Working out what a nanobody needs to hold an archaeal ribbon-helix-helix protein

The target is a ribbon-helix-helix protein of the CopG family from Archaea, and the sequence used here may be just one domain of it. Proteins of this family are typically small DNA-binding regulators.

Target sequence: MAEGVIARVSKDIKKDIEFFAREEQTDKSQIIRELLAVGVKQKRLGYALDGYGKHELSLGKAAEMARLPLADFMEQAAKKGIPLTYSKNDLMRDFSAAG

The binder is a nanobody (VHH) of 126 residues, numbered straight along the chain rather than by an antibody scheme. It contacts the target mainly through its three variable loops, CDR1, CDR2 and CDR3.

Starting nanobody: EVQLVESGGGLVQPGGSLRLSCAASGRISRDYAMAWFRQAPGQEREFVAGIIDSIGMKLYADSVRGRFTNSRDNSKNTLYLQMNSLRAEDTAVYYCAAIRIAALLRGSPAERVAYWGQGTLVTVSS

Predicted structure:
Amino acid sequence: MAEGVIARVSKDIKKDIEFFAREEQTDKSQIIRELLAVGVKQKRLGYALDGYGKHELSLGKAAEMARLPLADFMEQAAKKGIPLTYSKNDLMRDFSAAG
Amino acid sequence: EVQLVESGGGLVQPGGSLRLSCAASGRISRDYAMAWFRQAPGQEREFVAGIIDSIGMKLYADSVRGRFTNSRDNSKNTLYLQMNSLRAEDTAVYYCAAIRIAALLRGSPAERVAYWGQGTLVTVSS
């Protein structure tokens, strides 16, 4: 079920929405839906990375907050320079135990 | 669903080099860490090297650090283990393994390698 959301936007944002609606031969609502979907994804990732980096979220919980598969979230965290909460020695033991 | 095939083993003199390959029959999911294990006759299988591609992490057992190097060729969907300065004690069957990252990070003894290769024999002898 679709739900309604209302917000006023700046003149520049409105003009950009109208521009892309024309370029893509679609209506403004479709452009807004696409932009909001991208924005929400970025917002969730930002919160997840911040919470994980501050040790407020576990790795698994941060991946859930970001709505990303664990490996994808780990890649994003690595790109931001956020170290794993596991040591290399812990990972070595885990690899050894897996064999 | 995934089959791992090792190759590149053989007979080499001490101090020599070999490069092992691990080719996947399908696309390795990003959810898997890749590892090399080895087993000498009468010995327990031991970890040699591991990689978690999503974070660019490479790990090596102390016994091989500085001599063995993981690498990959994205165009060939193949992982390589370059083995230099080989010693008699490196003689073993070498196995490629895929391990789910989530299982690896949980550290559970009940979690096991999801896929093993058949192994490739490396013999280091005079």

The site is mostly helical, with Leu59, Gly60, Leu70, Ala71, Asp72, Met74, Glu75, Ala78, Lys88, Leu91, Met92, Arg93, Asp94 and Phe95 in helices and Leu84, Tyr86, Ser87, Ala98 and Gly99 in loops. It is largely greasy, with acidic residues at Asp72, Glu75 and Asp94 and basic ones at Lys88 and Arg93. Every structure and every outcome below was computed; nobody has tested any of it at the bench. Each mutant was compared with the reference, meaning the best design up to that point. The starting nanobody was the first reference, and the model could not place it on the target dependably.

The first mutant carried three swaps, Ile55Phe in CDR2 plus Leu104Tyr and Glu111Tyr in CDR3. It was less likely to bind, by the model. Neither the reference nor the mutant had a dependable pose, so no contacts explain the drop, and the three swaps can't be separated. The reference stayed as it was.

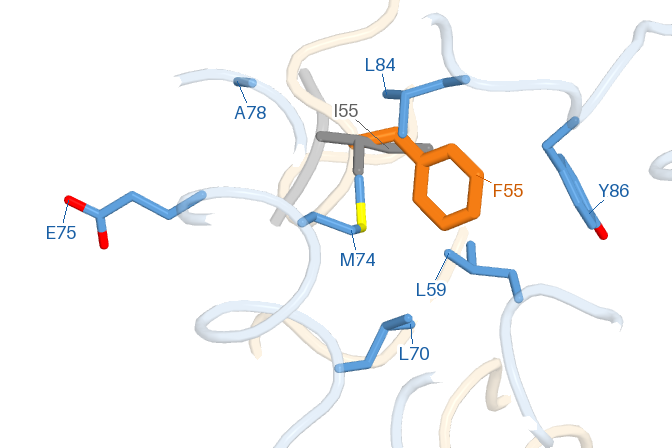
Ile55Phe in close-up, with the old side chain gray, the new one orange and the target's Leu59, Leu70, Met74, Glu75, Ala78, Leu84 and Tyr86 blue. In every panel, a dashed line is a polar contact in that particular model; the discussion ignores those that don't recur across predictions.

Next came a single swap in CDR2, Ser54Val. Computed binding went up, and this mutant became the reference. The old Ser54 contacts could not be read, but the new Val54 sat against the target's Ala71. A plausible reason is that a greasy side chain suits a greasy neighbor better than a polar one does.

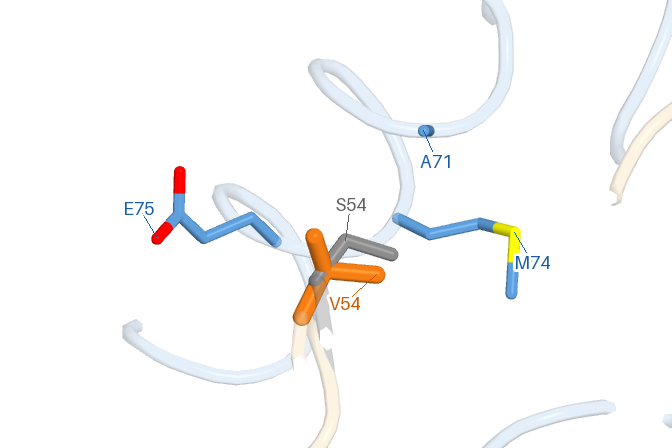
Ser54Val in close-up, with the target's Ala71, Met74 and Glu75.

The following mutant paired Asp53Trp in CDR2 with Arg106Ser in CDR3. It was predicted to be neutral, so the reference was kept. Asp53 had no steady contact with the target, and neither did Trp53. Arg106 had only grazed the target's Leu70, and Ser106 lost even that. With so little contact at either position, a flat result is unsurprising.

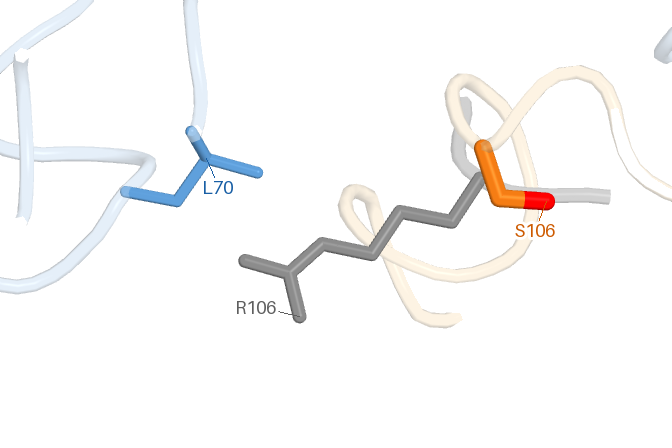
Arg106Ser in close-up, with the target's Leu70.

Three CDR1 swaps were then made together: Arg30Phe, Asp31Tyr and Ala35Lys. The mutant was predicted to be strongly deleterious, and the reference did not change. In the reference, Arg30 formed salt bridges with the target's Asp72 and Glu75, Asp31 lightly brushed Pro69 and Ala71, and Ala35 rested against Phe95. The mutant had no dependable pose. Phe30 cannot make those salt bridges, and Lys35 puts a charge where a small greasy residue had met an aromatic ring; either could have contributed.

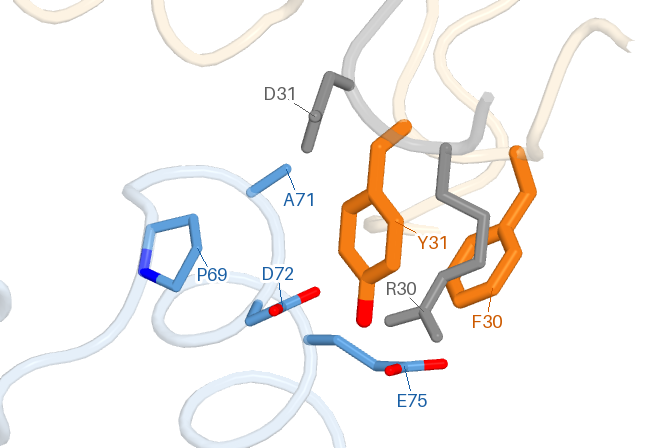
Asp31Tyr and Arg30Phe, with the mutant laid onto the earlier design's pose and the target's Pro69, Ala71, Asp72 and Glu75 shown.

Two CDR3 swaps followed, Ile99Val and Leu104Tyr. The pair ranked lower than the reference, which was retained. Ile99 had been in contact with the target's Phe95 and Ala98, and Leu104 with Asp94 and Phe95. The mutant's pose was too uncertain to show what replaced them. Val99 is still greasy but smaller, and Tyr104 adds a polar group, so both are possible culprits.

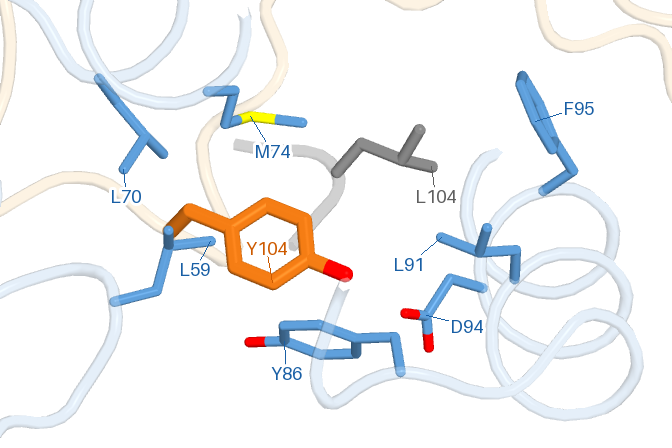
Leu104Tyr, with the mutant laid onto the earlier design's pose and the target's Leu59, Leu70, Met74, Tyr86, Leu91, Asp94 and Phe95 shown.

Another mutant combined Gly50Pro and Leu59Trp in CDR2 with Leu104Val in CDR3. It was far less likely to bind, by the model, and was not carried forward. Gly50 had touched Phe95 only lightly. Leu59 did more, lying against the target's Lys88, Leu91, Met92 and Phe95, while Leu104 again met Asp94 and Phe95. The mutant could not be placed dependably. Trp59 is much bulkier than Leu and may not have fitted the same space, but that is only one of three candidates.

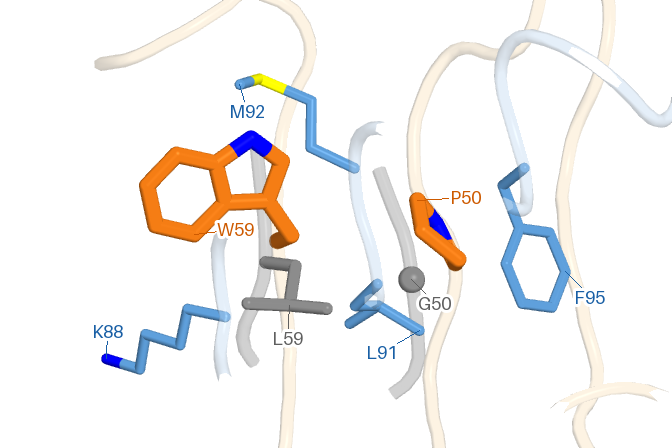
Leu59Trp and Gly50Pro in close-up, with the target's Lys88, Leu91, Met92 and Phe95.

The same two contact positions changed again in Leu59Ala plus Leu104Met. Computed binding went down, and the reference stood. Leu59 and Leu104 had the contacts just described, and the mutant gave no readable pose. Ala59 is too small to cover as much surface as Leu, which probably hurt, though Met104 may have played a part.

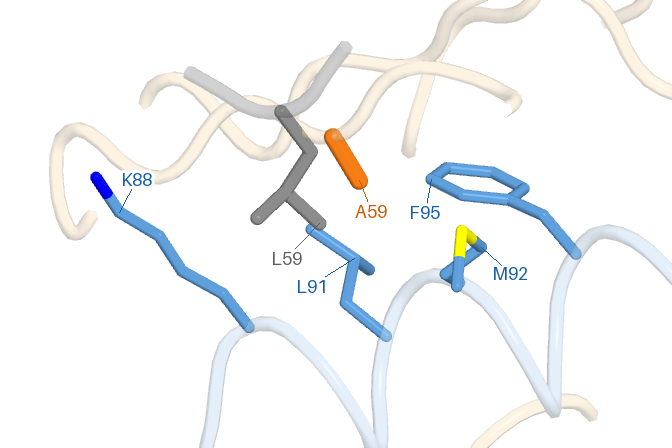
Leu59Ala in close-up, with the target's Lys88, Leu91, Met92 and Phe95.

A lone CDR1 swap came next, Ala33Ile. It was predicted to diminish binding, so Ala33 stayed in the reference. Both Ala33 and Ile33 lay against the target's Phe95. What disappeared was nearby: the nanobody's Phe47 no longer met Ser96, and its Ile52 no longer met Phe95. The larger side chain may have disturbed those neighbors.

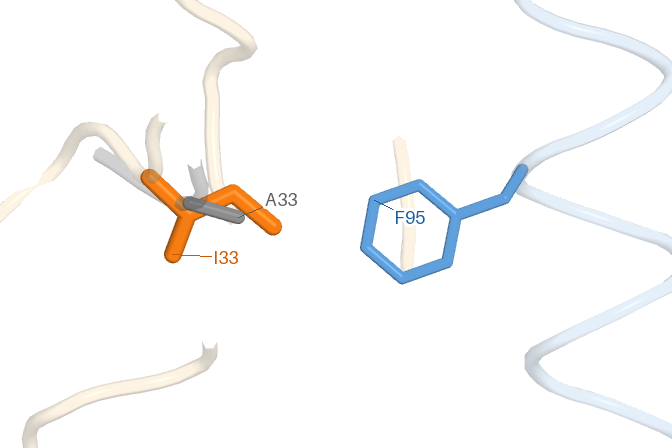
Ala33Ile in close-up, with the target's Phe95.

Position 54 was revisited with Val54Arg, alongside Ala103Gly in CDR3. This mutant ranked far lower, and the reference was unchanged. Val54 had been resting on Ala71, while Ala103 had no steady contact. The mutant's pose was not dependable. Arg54 swaps a compact greasy side chain for a long charged one, a likely problem beside Ala71, although Ala103Gly was not tested apart from it.

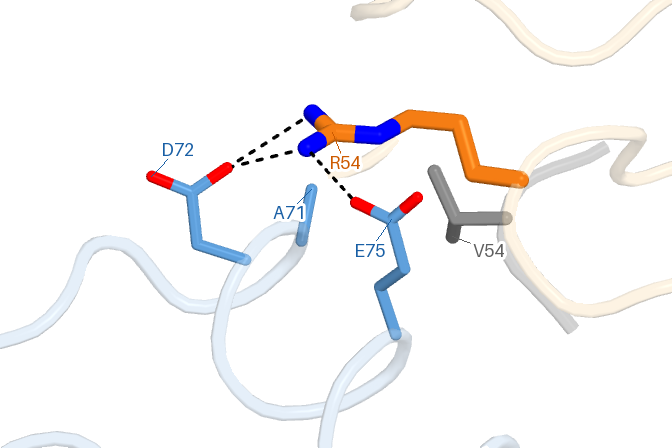
Val54Arg in close-up, with the target's Ala71, Asp72 and Glu75.

Ala33Ile then returned with a partner, Val113Ile in CDR3. Together they were predicted to boost binding by a large margin, and this mutant became the new reference. The whole pose shifted. Residue 33 moved from Phe95 to the target's Tyr86 and Leu91, and Phe47 gave up Phe95 and Ser96 for Lys88 and Leu91. Ile52 gained Tyr86, while Phe37 lost Gly99. Residue 113 went from a firm contact with Ala98 to a faint one with Ala98 and Gly99. Ile33 alone had ranked lower, so its value seems to depend on its surroundings. Val113Ile was never tried alone, so its own share is unknown.

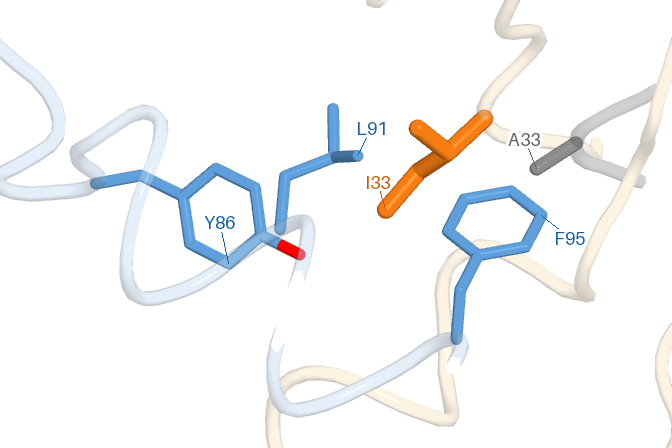
Ala33Ile in close-up, with the target's Tyr86, Leu91 and Phe95.

The next mutant added Ile28Thr in CDR1 with Asp53Trp and Leu59Phe in CDR2. It was more likely to bind, by the model, and replaced the reference. Positions 28 and 53 had no steady target contact before or after. Leu59 had covered Tyr86, Lys88 and Leu91 in the shifted pose; Phe59 kept all three and added Ser87. Elsewhere, Leu104 gained the target's Leu59 and Arg112 gained Ala98, while Met57 lost Tyr86. The larger, aromatic Phe59 is the swap with a visible contact gain, but the other two can't be ruled out as contributors.

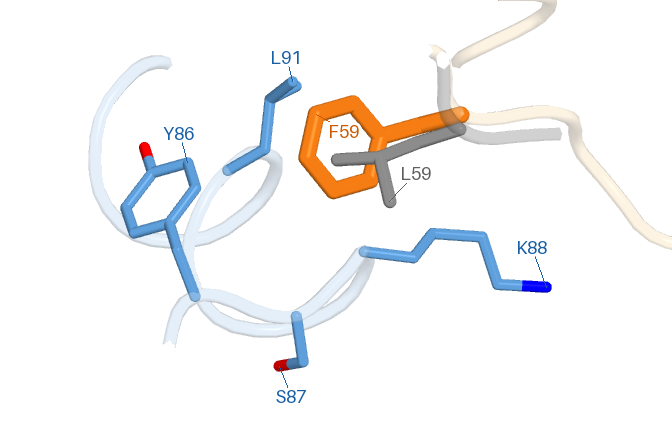
Leu59Phe in close-up, with the target's Tyr86, Ser87, Lys88 and Leu91.

Arg30Pro and Ile33Ser in CDR1 were then joined by Ile55Gly in CDR2. The result was predicted to be strongly deleterious, and the reference was kept. Arg30 had its salt bridges with Asp72 and Glu75, Ile33 lay on Tyr86 and Leu91, and Ile55 covered Met74 and Ala78. No dependable pose came out of the mutant. All three swaps removed a charge or greasy bulk that had been in use, so the loss may well be shared.

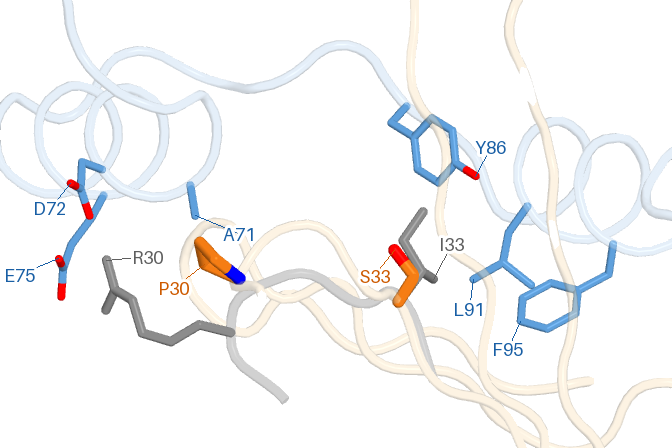
Ile33Ser and Arg30Pro, with the mutant laid onto the earlier design's pose and the target's Ala71, Asp72, Glu75, Tyr86, Leu91 and Phe95 shown.

Phe59Leu came with Ile113Pro in the following mutant. Computed binding was about level with the reference, which stayed in place. Leu59 still met Tyr86, Ser87 and Leu91 but lost Lys88, and Pro113 kept a faint touch on Ala98 without Gly99. The backbone hydrogen bond from Tyr60 to Lys88 vanished, as did Arg112's contact with Ala98 and its backbone-to-backbone hydrogen bond with Gly99. Met57 regained Tyr86. These losses didn't translate into a lower rank, and the contacts don't explain why.

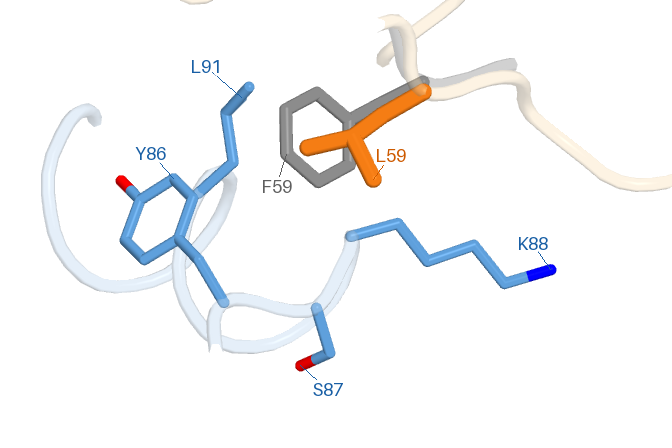
Phe59Leu in close-up, with the target's Tyr86, Ser87, Lys88 and Leu91.

Ile33Pro was next combined with Leu104Arg and Leu105Phe in CDR3. The mutant was far less likely to bind, by the model, so nothing was carried forward. Ile33 had covered Tyr86 and Leu91; Pro33 only skimmed Ala71, Leu91 and Phe95. Leu104 had sat on the target's Leu59, Met74 and Tyr86, whereas Arg104 merely grazed Glu64. Leu105 left Leu59, Gly60 and Leu70, and Phe105 landed on Arg44 and Arg67 instead. The Arg30 salt bridge with Asp72 was also lost. Putting a charge at 104, where greasy contacts had been, probably contributed to the displacement.

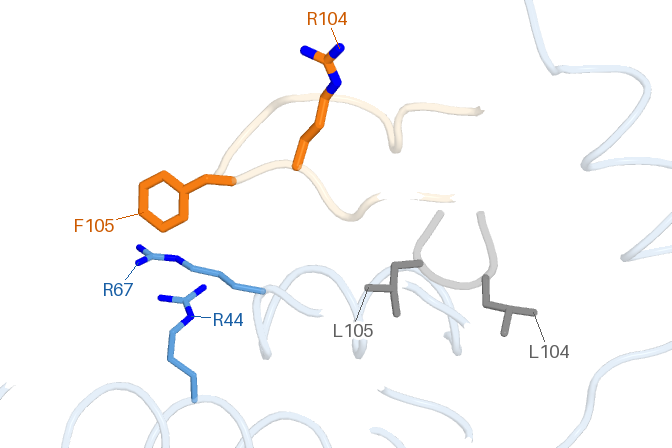
Leu105Phe and Leu104Arg, with the old nanobody laid onto the new pose and the target's Arg44 and Arg67 shown.

A milder pair followed, Asp31Glu in CDR1 and Arg112Ser in CDR3. It was predicted to be neutral, and the reference held. Asp31's slight touch on Ala71 disappeared with Glu31. Arg112 had a salt bridge with the target's Asp94; Ser112 lacks the charge for one but kept the contact with Ala98 and the backbone hydrogen bond with Gly99. Arg106 lost its salt bridge with Asp94 too. Perhaps the contacts that remained were enough to compensate.

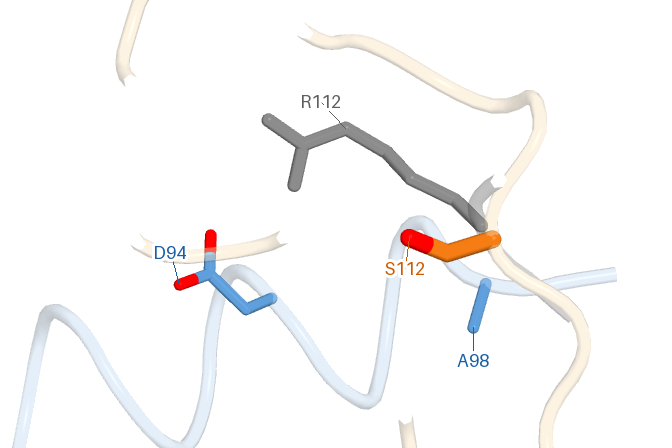
Arg112Ser in close-up, with the target's Asp94 and Ala98.

Three earlier swaps were reversed at once in Ile33Ala, Val54Ser and Phe59Leu. The mutant ranked far below the reference, which was not replaced. Ala33 kept only a light touch on Leu91 and Phe95 in place of Ile33's hold on Tyr86 and Leu91. Ser54 still met Ala71 but lost Glu75, and Leu59 lost Tyr86. Leu104's contact with the target's Leu59, Arg106's salt bridge with Asp94 and Ala114's backbone hydrogen bond with Gly99 went as well. Less greasy surface at several positions together is the likeliest reason.

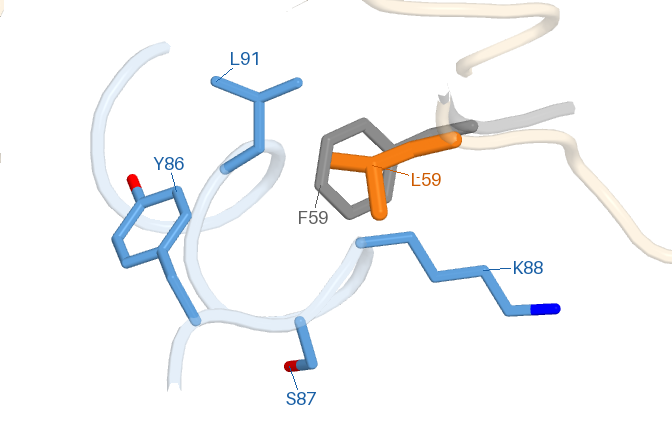
Phe59Leu in close-up, with the target's Tyr86, Ser87, Lys88 and Leu91.

Ile33Ala appeared again with Met57Leu in CDR2 and Ser108Pro in CDR3. This version was predicted to be deleterious, and the reference remained. Ala33 again only skimmed Leu91 and Phe95. Leu57 held the target's Leu84 just as Met57 had, and position 108 had no steady contact either way. Leu104 also lost the target's Leu59 and Met74. The smaller side chain at 33 is the most visible cause, though not an isolated one.

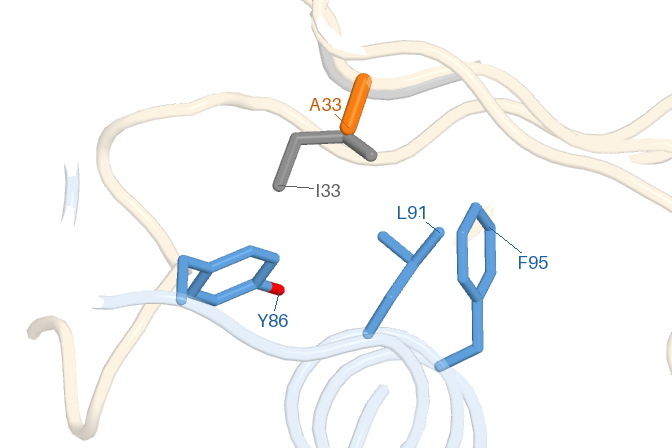
Ile33Ala in close-up, with the target's Tyr86, Leu91 and Phe95.

The best design overall was therefore the mutant that brought in Ile28Thr, Asp53Trp and Leu59Phe, on top of Ser54Val, Ala33Ile and Val113Ile. It ranked far higher than the starting nanobody, and its modelled interface was a confident one.

Final nanobody: EVQLVESGGGLVQPGGSLRLSCAASGRTSRDYIMAWFRQAPGQEREFVAGIIWVIGMKFYADSVRGRFTNSRDNSKNTLYLQMNSLRAEDTAVYYCAAIRIAALLRGSPAERIAYWGQGTLVTVSS

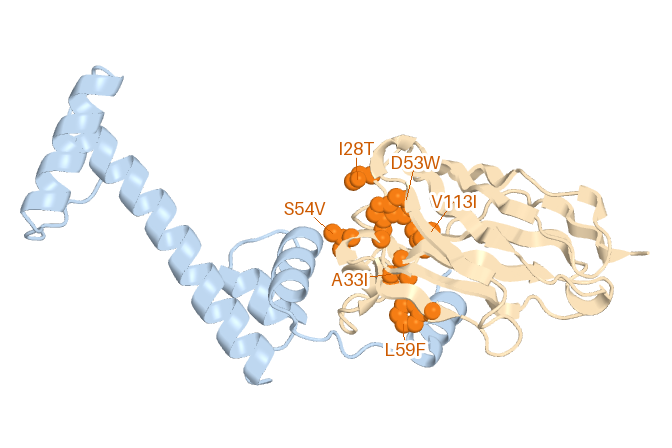
The whole final complex, with the target pale blue, the nanobody pale orange and the side chains that differ from the start as orange spheres.

So what does this target want from a binder? The predictions favor a broad greasy surface with a few well-placed charges. In CDR1, position 33 favors Ile in the shifted pose, against Tyr86 and Leu91; Ala, Ser and Pro there all came in lower-ranked mutants, though never alone. Arg30 faces the acidic Asp72 and Glu75, and both mutants that removed it did much worse, again with other swaps present. Small, greasy Ala35 meets Phe95, and the one mutant with Lys there failed badly.

In CDR2, Val54 has the cleanest support, since Ser54Val ranked higher by itself. Position 59 favors a sizeable greasy residue: Phe arrived with a gain, and Leu was tolerated in one pairing, while Ala and Trp appeared only in losing mutants. Ile55 covers Met74 and Ala78, and neither Phe nor Gly did well in the combinations tried.

In CDR3, Leu104 and Leu105 cover a greasy patch around the target's Leu59 and Leu70. Tyr, Val, Met and Arg at 104 all came in losing mutants, always in company, so keeping Leu is the cautious choice. Arg112 can pair with Asp94, yet losing that salt bridge cost nothing in the one mutant that tested it. Overall, the predictions advise against placing charge or polarity on the greasy contacts, against shrinking the side chains at 33 and 59, and against judging a swap like Ala33Ile without regard to its surroundings.